Q: What surface does this nanobody cover on its target, a bacterial OB-fold domain-containing protein from Domibacillus?

Target: MKKWIAAAAAAIVLSACSAEEEMVQSTFSEGTESIIEEPSEEELAEQMKEEAVPAKFTELNADEPPVGKKVAATGRVTEVIEPGLTGSFSLQAPDGTYVIMNATQTEVEINESVTVYGTVAVEKAKDGTPAINAVIVEK

Starting nanobody: QLQLVESGGGLVQAGGSLRLSCTASGSALFMGWFRQGPGKEREFVAVIHVHDGTTYYVDSVKGRFTISRDNAKNTLYLQMNSLKSEDTAVYYCAASRFSPMYFLYWGKGTRVTVSS

In silico complex, binder last:
Amino acid sequence: MKKWIAAAAAAIVLSACSAEEEMVQSTFSEGTESIIEEPSEEELAEQMKEEAVPAKFTELNADEPPVGKKVAATGRVTEVIEPGLTGSFSLQAPDGTYVIMNATQTEVEINESVTVYGTVAVEKAKDGTPAINAVIVEK
Amino acid sequence: QLQLVESGGGLVQAGGSLRLSCTASGSALFMGWFRQGPGKEREFVAVIHVHDGTTYYVDSVKGRFTISRDNAKNTLYLQMNSLKSEDTAVYYCAASRFSPMYFLYWGKGTRVTVSS
Repeated sequence: MKKWIAAAAAAIVLSACSAEEEMVQSTFSEGTESIIEEPSEEELAEQMKEEAVPAKFTELNADEPPVGKKVAATGRVTEVIEPGLTGSFSLQAPDGTYVIMNATQTEVEINESVTVYGTVAVEKAKDGTPAINAVIVEK
Repeated sequence: QLQLVESGGGLVQAGGSLRLSCTASGSALFMGWFRQGPGKEREFVAVIHVHDGTTYYVDSVKGRFTISRDNAKNTLYLQMNSLKSEDTAVYYCAASRFSPMYFLYWGKGTRVTVSS
């Protein structure tokens, strides 16, 4: 059974249309037994929610924030910085304000209360506000 | 459903240049280019983090290929310079919404042929 191996810098997962498809035509009856498969989008979303820990403003605002750490933040949208598909917004949580880089299909409006799940961004916002790359936005 | 549409492929002489484009219908965390040469498995070429602009390349294209994005147009680019015959492949745009380990959204590909 071939397994797709994540590289350190970029994980590359080859879709089923590769050599797997040619082989699979002959072995497709392999079926549903404990086969190692690529996770679904729903499974990845559930994993994110299970692994995320509450964001802590003092930790994310530090000089070396924990880039890539899975976090959740709940708060109120106080500004839509960039609208649209790759937009961003400010989220006021009880412990501080975060800039949310929206990588979801969910748009937000000012004054909405939301929970975001994602990872600590590599760079803070231009004004120094800690940033989260959100992959889930729940209203 | 996130949809990806590539364009810009074609026939080019070795040493030449080509720019591929990929328009996305939605947001993603990472977008990238993969390629599949004749009789070969699909391989990674380049990826960009949508919001922070960090890029990664396979070694064989470093210094020759540049991945970039226009966030306003939700469009991914691959500038390919100093093309070689081994760059001949179908080039696929791909996107990941959750992690760089899993690209679940793929375009149909655009063919690049480098003649010697």

A: It covers a helix bearing target Glu41 and Leu44, strands bearing Met101, Asn133 and Val135, and neighboring loops. Numbering is sequential along each chain, with no antibody scheme. The structures and every effect on binding are computed predictions, not measurements.

Q: Is F30Y with H51L an upgrade over the starting design?

A: Yes, it is a predicted upgrade and becomes the current lead. Binder His51 hydrogen-bonds to the backbone of target Asn102; in a shifted pose, Leu51 instead rests against target Met101, Ala103 and Asn133. Neither ring at binder position 30 makes a steady contact, so the source of the gain is unclear.

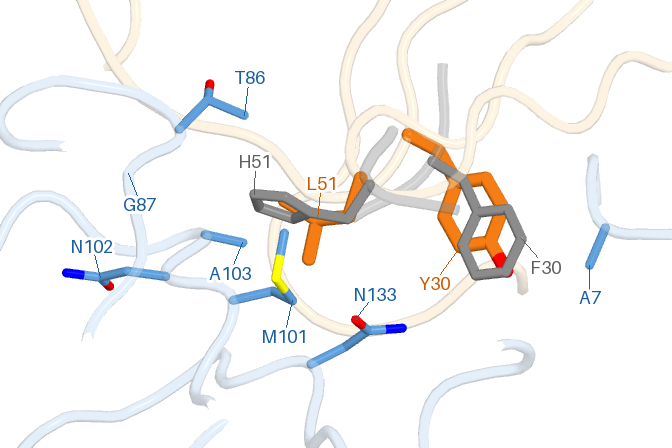
H51L and F30Y, with old side chains gray, new ones orange, and target residues including Met101, Ala103 and Asn133 blue. Throughout, dashed lines are the polar contacts of just the one model drawn; only those that persist from model to model count as bonds in the text.

Q: Would D52E with Y105N disrupt binding?

A: No, predicted binding improves, and both replacements carry forward. Binder Asp52 only leans on target Val122, whereas Glu52 adds hydrogen bonds to that residue's backbone and to target Asn133. Binder Asn105 keeps the tyrosine's bond to target Glu41. Glutamate's longer reach may help, though its effect is not isolated.

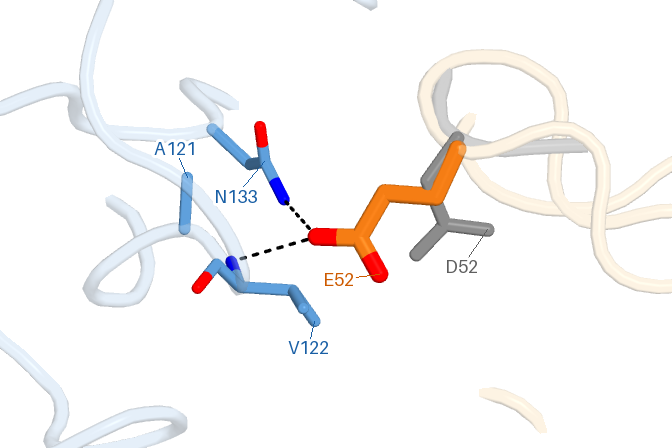
D52E beside target Ala121, Val122 and Asn133.

Q: What is the net effect of G26M with L51T?

A: A net loss in predicted binding. Binder Gly26 grazes target Leu85, while Met26 meets target Gln105. Binder Thr51 trades leucine's packing against target Asn133 for a hydrogen bond. These contacts do not readily explain the loss.

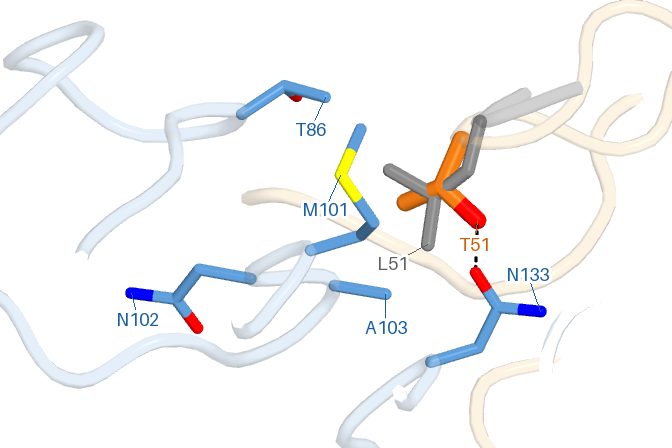
L51T near target Met101, Ala103 and Asn133.

Q: How should S27L with H49S rank against the current lead?

A: Far below it in predicted binding. Binder Leu27 lies against target Leu85, Thr86 and Ala103 but cannot form serine's hydrogen bond to Thr86, and binder Arg69 loses its bond there too. Binder Ser49 gives up histidine's faint contact with target Asn133. The lost polar contacts plausibly matter, but either replacement could be responsible.

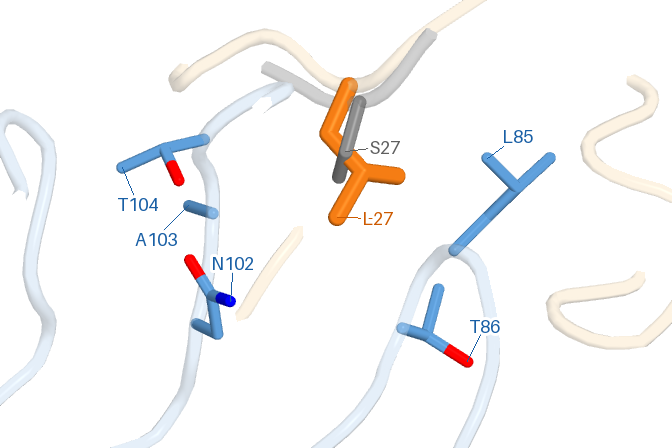
S27L beside target Leu85, Thr86 and Ala103.

Q: Is A28L with L51W an upgrade?

A: No, it is a large predicted downgrade, and the nanobody cannot be placed reliably. In the current lead, binder Ala28 brushes target Ala103, which binder Leu51 also contacts. Enlarging both may crowd that spot.

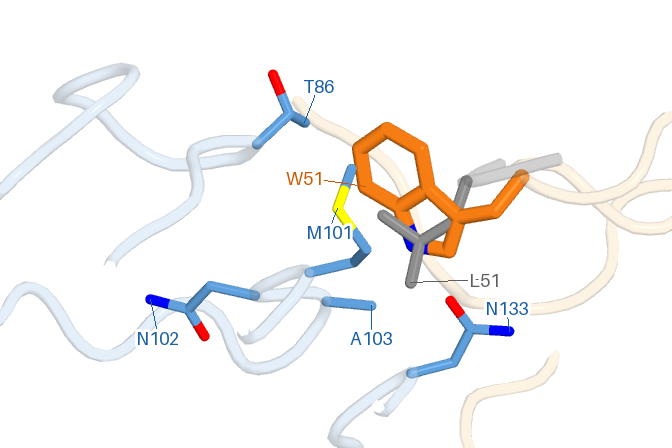
The L51W site with target Met101, Ala103 and Asn133.

Q: Would L104I disrupt binding?

A: Yes, severely, according to the prediction. Binder Leu104 spans target Glu38 and Glu41; Ile104 retains only Glu41, and binder Arg69 loses its hydrogen bond to target Thr86. The two side chains are isomers, so shape seems to matter here beyond hydrophobicity.

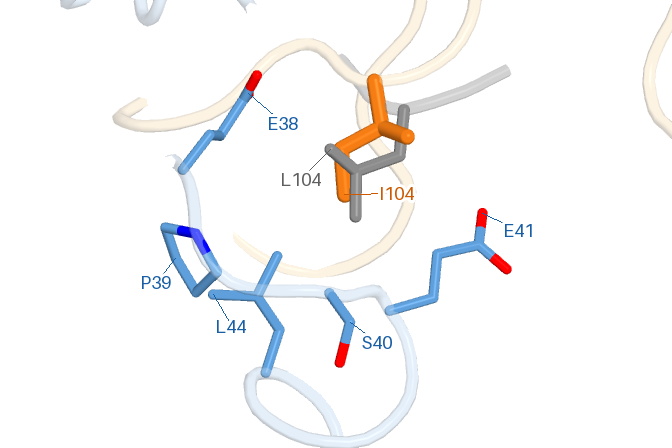
L104I near target Glu38, Glu41 and Leu44.

Q: What net effect do M101D and L104S have together?

A: A net loss in modelled binding. Binder position 101 stays marginal, skimming target Ala9 before and Ile5 and Met23 after. Binder Ser104 hydrogen-bonds to target Glu41, which may not repay leucine's lost packing. The pose shifts, and the bond from binder Arg69 to target Thr86 disappears.

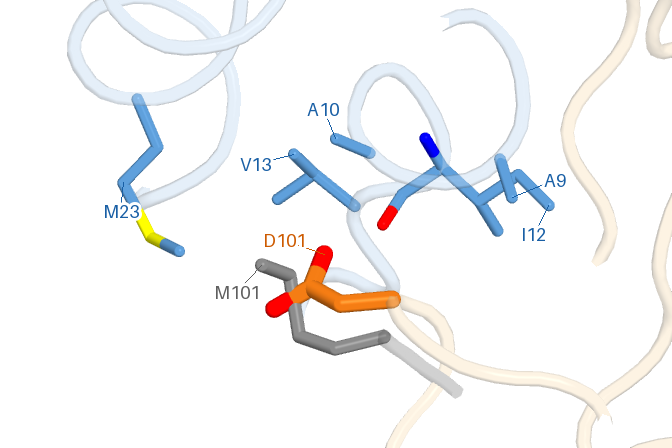
M101D near target Ala9, Ile12 and Met23.

Q: Where does R97A with Y102R rank?

A: Far below the current lead in the prediction, with no dependable pose. The pair removes binder Arg97's salt bridge to target Glu41 and the ring that binder Tyr102 lays against target Pro39 and Leu44. Either loss could be costly, as could placing a charge beside that nonpolar patch.

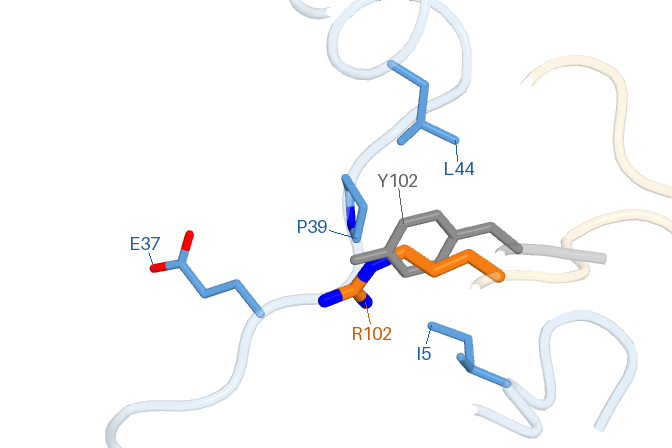
The Y102R site with target Ile5, Pro39 and Leu44.

Q: Is L104A an upgrade over the current lead?

A: No, it is a computed downgrade. Binder Ala104 contacts target Glu41 but no longer Glu38, the pose moves, and binder Arg69 again loses its bond to target Thr86. Leucine's reach appears useful, though the contacts do not explain why alanine fares better than isoleucine.

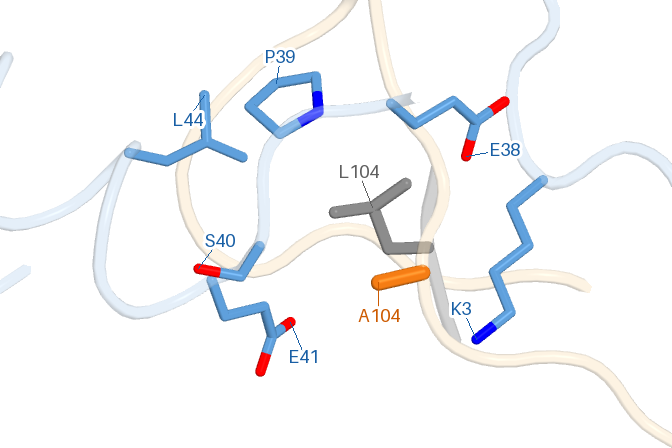
L104A beside target Glu38, Glu41 and Leu44.

Q: Would F98D disrupt binding?

A: Yes, predicted binding falls sharply, and the docking becomes uncertain. Binder Phe98 nestles between target helix residues Glu41, Leu44 and Ala45 and strand residues Val135 and Ile136. Aspartate probably underfills this largely hydrophobic site while bringing a like charge near Glu41.

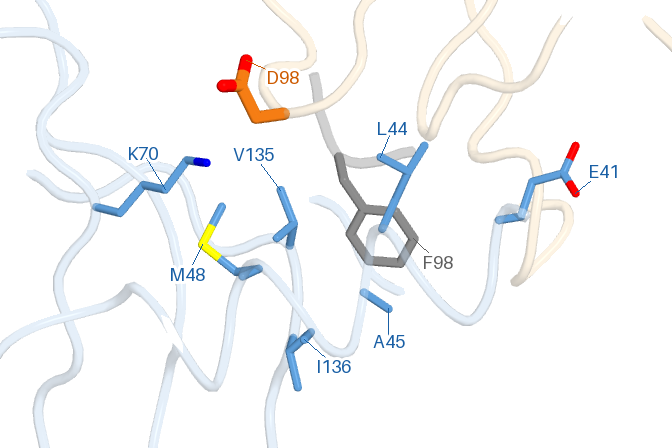
The F98D site with target Glu41, Leu44, Val135 and Ile136.

Q: What is the net effect of L51H?

A: A net gain in predicted binding, so histidine returns to the current lead. Unlike leucine, binder His51 contacts target Thr86 and hydrogen-bonds to the backbone of target Asn102. Binder Ser27 gains bonds to the target backbone at Asn102 and Thr104, and binder Asn74 bonds to target Thr86. A ring that both packs and bonds seems to suit this site. That hints that F30Y drives the first trial's gain, although the surrounding sequence now differs.

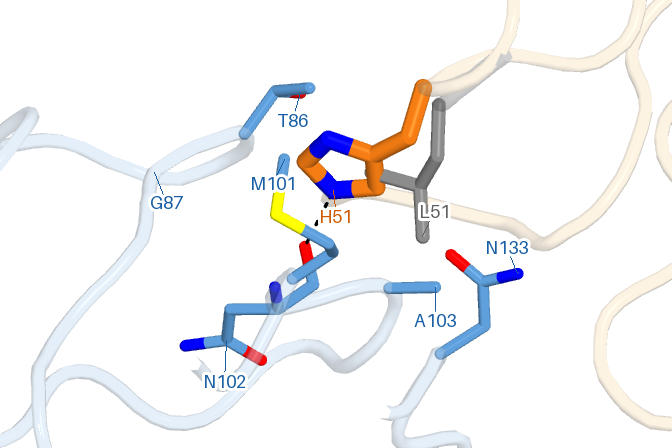
L51H among target Thr86, Met101, Asn102 and Ala103.

Q: How should R97V with N105H be ranked?

A: Far below the current lead in computed binding. Binder Arg97 lies along target Glu41 and Gln105 and pairs with the glutamate's charge; short, neutral Val97 scarcely reaches the surface. Binder His105 preserves the hydrogen bond to Glu41 and adds packing, so the missing salt bridge is the likelier cause, though it is not tested alone.

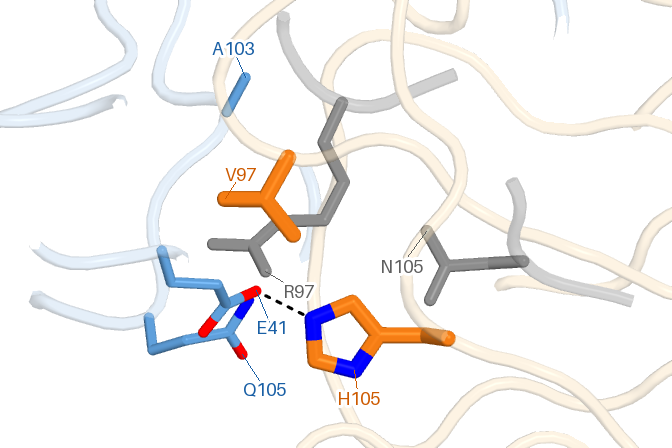
R97V and N105H near target Glu41, Ala103 and Gln105.

Q: Is G26P with F103M an upgrade?

A: No, it is a steep predicted downgrade, without a trustworthy pose. In the current lead, binder Gly26 skims target Leu85, Thr104 and Gln105, and binder Phe103 rests on target Ala8. Proline may constrain the loop, or methionine may substitute poorly for the flat ring.

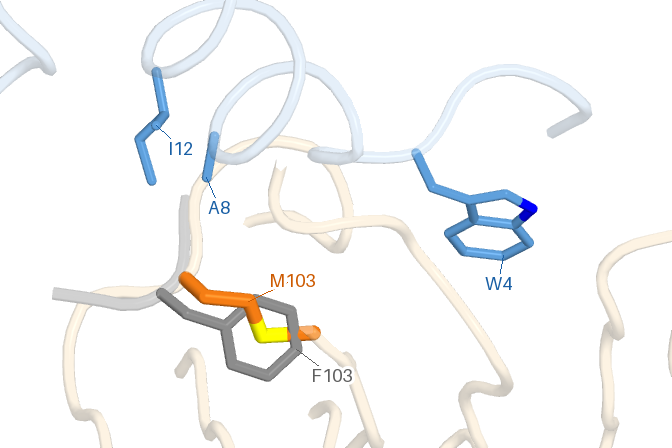
The F103M site with target Trp4, Ala8 and Ile12.

Q: Would S27N with L29D disrupt binding?

A: Yes, heavy disruption is predicted, and the new contacts cannot be read reliably. Binder Ser27 hydrogen-bonds to target Thr86, Asn102 and Thr104, while binder Leu29 sits against target Val135. Asparagine may be too large for that network, and aspartate would put a charge against a nonpolar side chain.

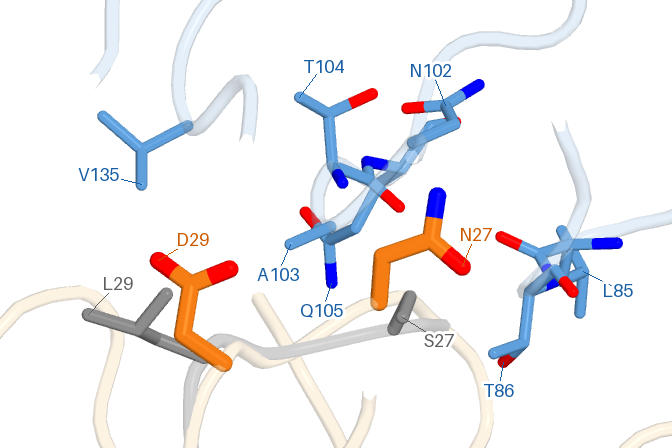
S27N and L29D laid onto the current lead's pose, near target Thr86, Asn102, Thr104 and Val135.

Q: What net effect does L104F have?

A: A net loss in expected binding. Binder Phe104 keeps target Glu41 and exchanges Glu38 for Lys3, Ser40 and Leu44. However, hydrogen bonds vanish between binder Asn105 and target Glu41, and between binder Ser27 and target Asn102. Accommodating the ring may cost more than its packing returns.

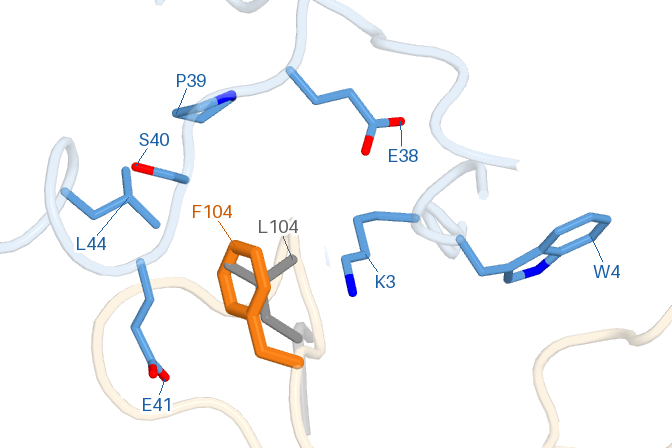
L104F among target Lys3, Ser40, Glu41 and Leu44.

Q: Where does E52F rank against the current lead?

A: Far below it, as modelled. Binder Phe52 lies against target Met101, Ala121 and Glu123 but cannot reproduce glutamate's hydrogen bonds to target Val122 and Asn133. Binder Ser27 also loses its bonds to target Thr86 and Thr104. This site apparently prefers a hydrogen-bond acceptor to hydrophobic bulk.

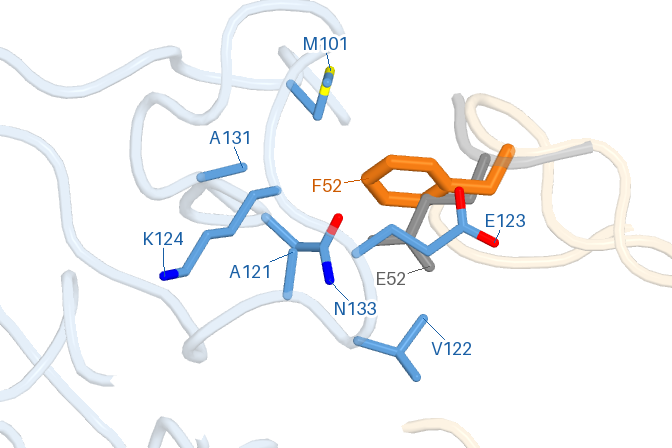
E52F near target Ala121, Val122, Glu123 and Asn133.

Q: Is H51I an upgrade?

A: No, it is a predicted downgrade. Like leucine, binder Ile51 contacts target Met101, Ala103 and Asn133 and lacks histidine's bond to the Asn102 backbone. The pose shifts and binder Ser27 loses its bonds to the target backbone, suggesting that histidine supports them.

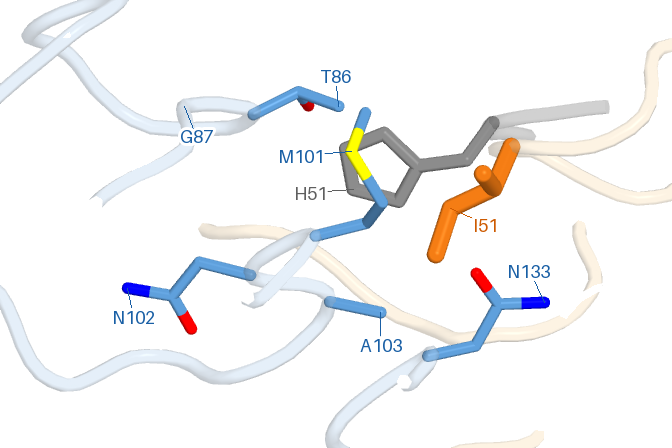
H51I beside target Met101, Asn102, Ala103 and Asn133.

Q: Would H51I combined with F98L disrupt binding?

A: Yes, modelled binding drops greatly. Binder Ile51 again forfeits the bond to target Asn102, the pose moves, and binder Ser27's bonds rearrange. Binder Leu98 touches the same target residues as phenylalanine, yet the pair fares worse than H51I alone, so the aromatic ring probably fills that site better.

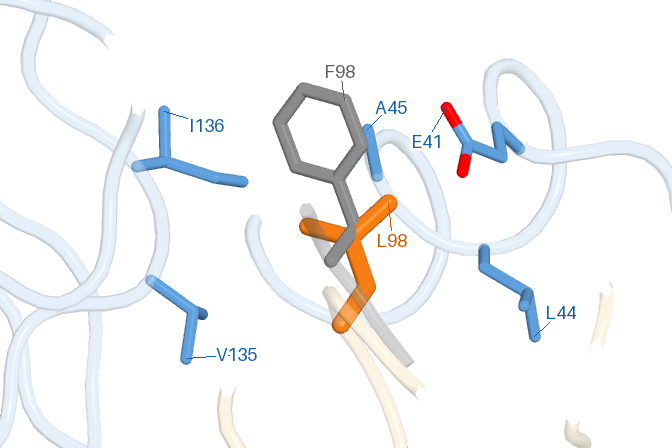
F98L among target Leu44, Ala45, Val135 and Ile136.

Q: Which design ranks highest overall?

A: The one carrying F30Y, D52E and Y105N, with His51 as at the start. Its predicted binding is far better than the starting design's, and its interface is modelled with confidence.

Final nanobody: QLQLVESGGGLVQAGGSLRLSCTASGSALYMGWFRQGPGKEREFVAVIHVHEGTTYYVDSVKGRFTISRDNAKNTLYLQMNSLKSEDTAVYYCAASRFSPMYFLNWGKGTRVTVSS

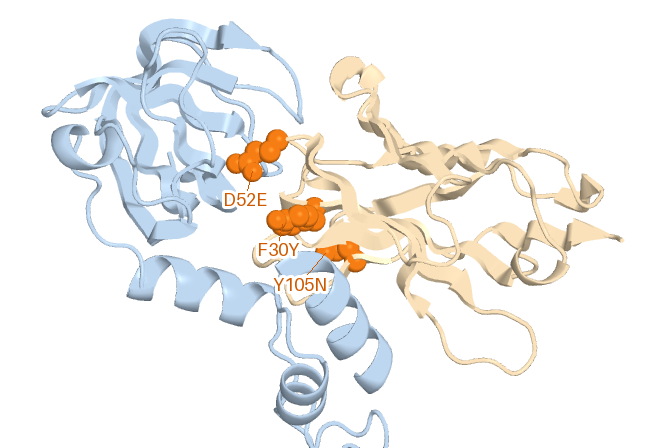
The whole final complex, with the target pale blue, the binder pale orange, and side chains that differ from the start as orange spheres.

Q: What does this target want from a binder?

A: Around the target's Glu41 helix, the predictions favor an aromatic ring at binder position 98 and specifically leucine at 104. Binder Arg97's salt bridge and Tyr102's packing also look valuable, though that evidence comes from paired replacements.

At the target's strands and loops, they favor hydrogen bonding: binder His51 to the Asn102 backbone, binder Glu52 to Val122 and Asn133, and probably a small polar residue, binder Ser27, beside Thr86. The best design also sets binder Tyr30 against target Ile12 and bonds binder Asn105 to target Glu41, though neither contribution is isolated.

The predictions argue against charge at binder position 98, reshaping the leucine at 104, and purely hydrophobic side chains at 51 or 52, where new packing does not appear to repay the lost hydrogen bonds.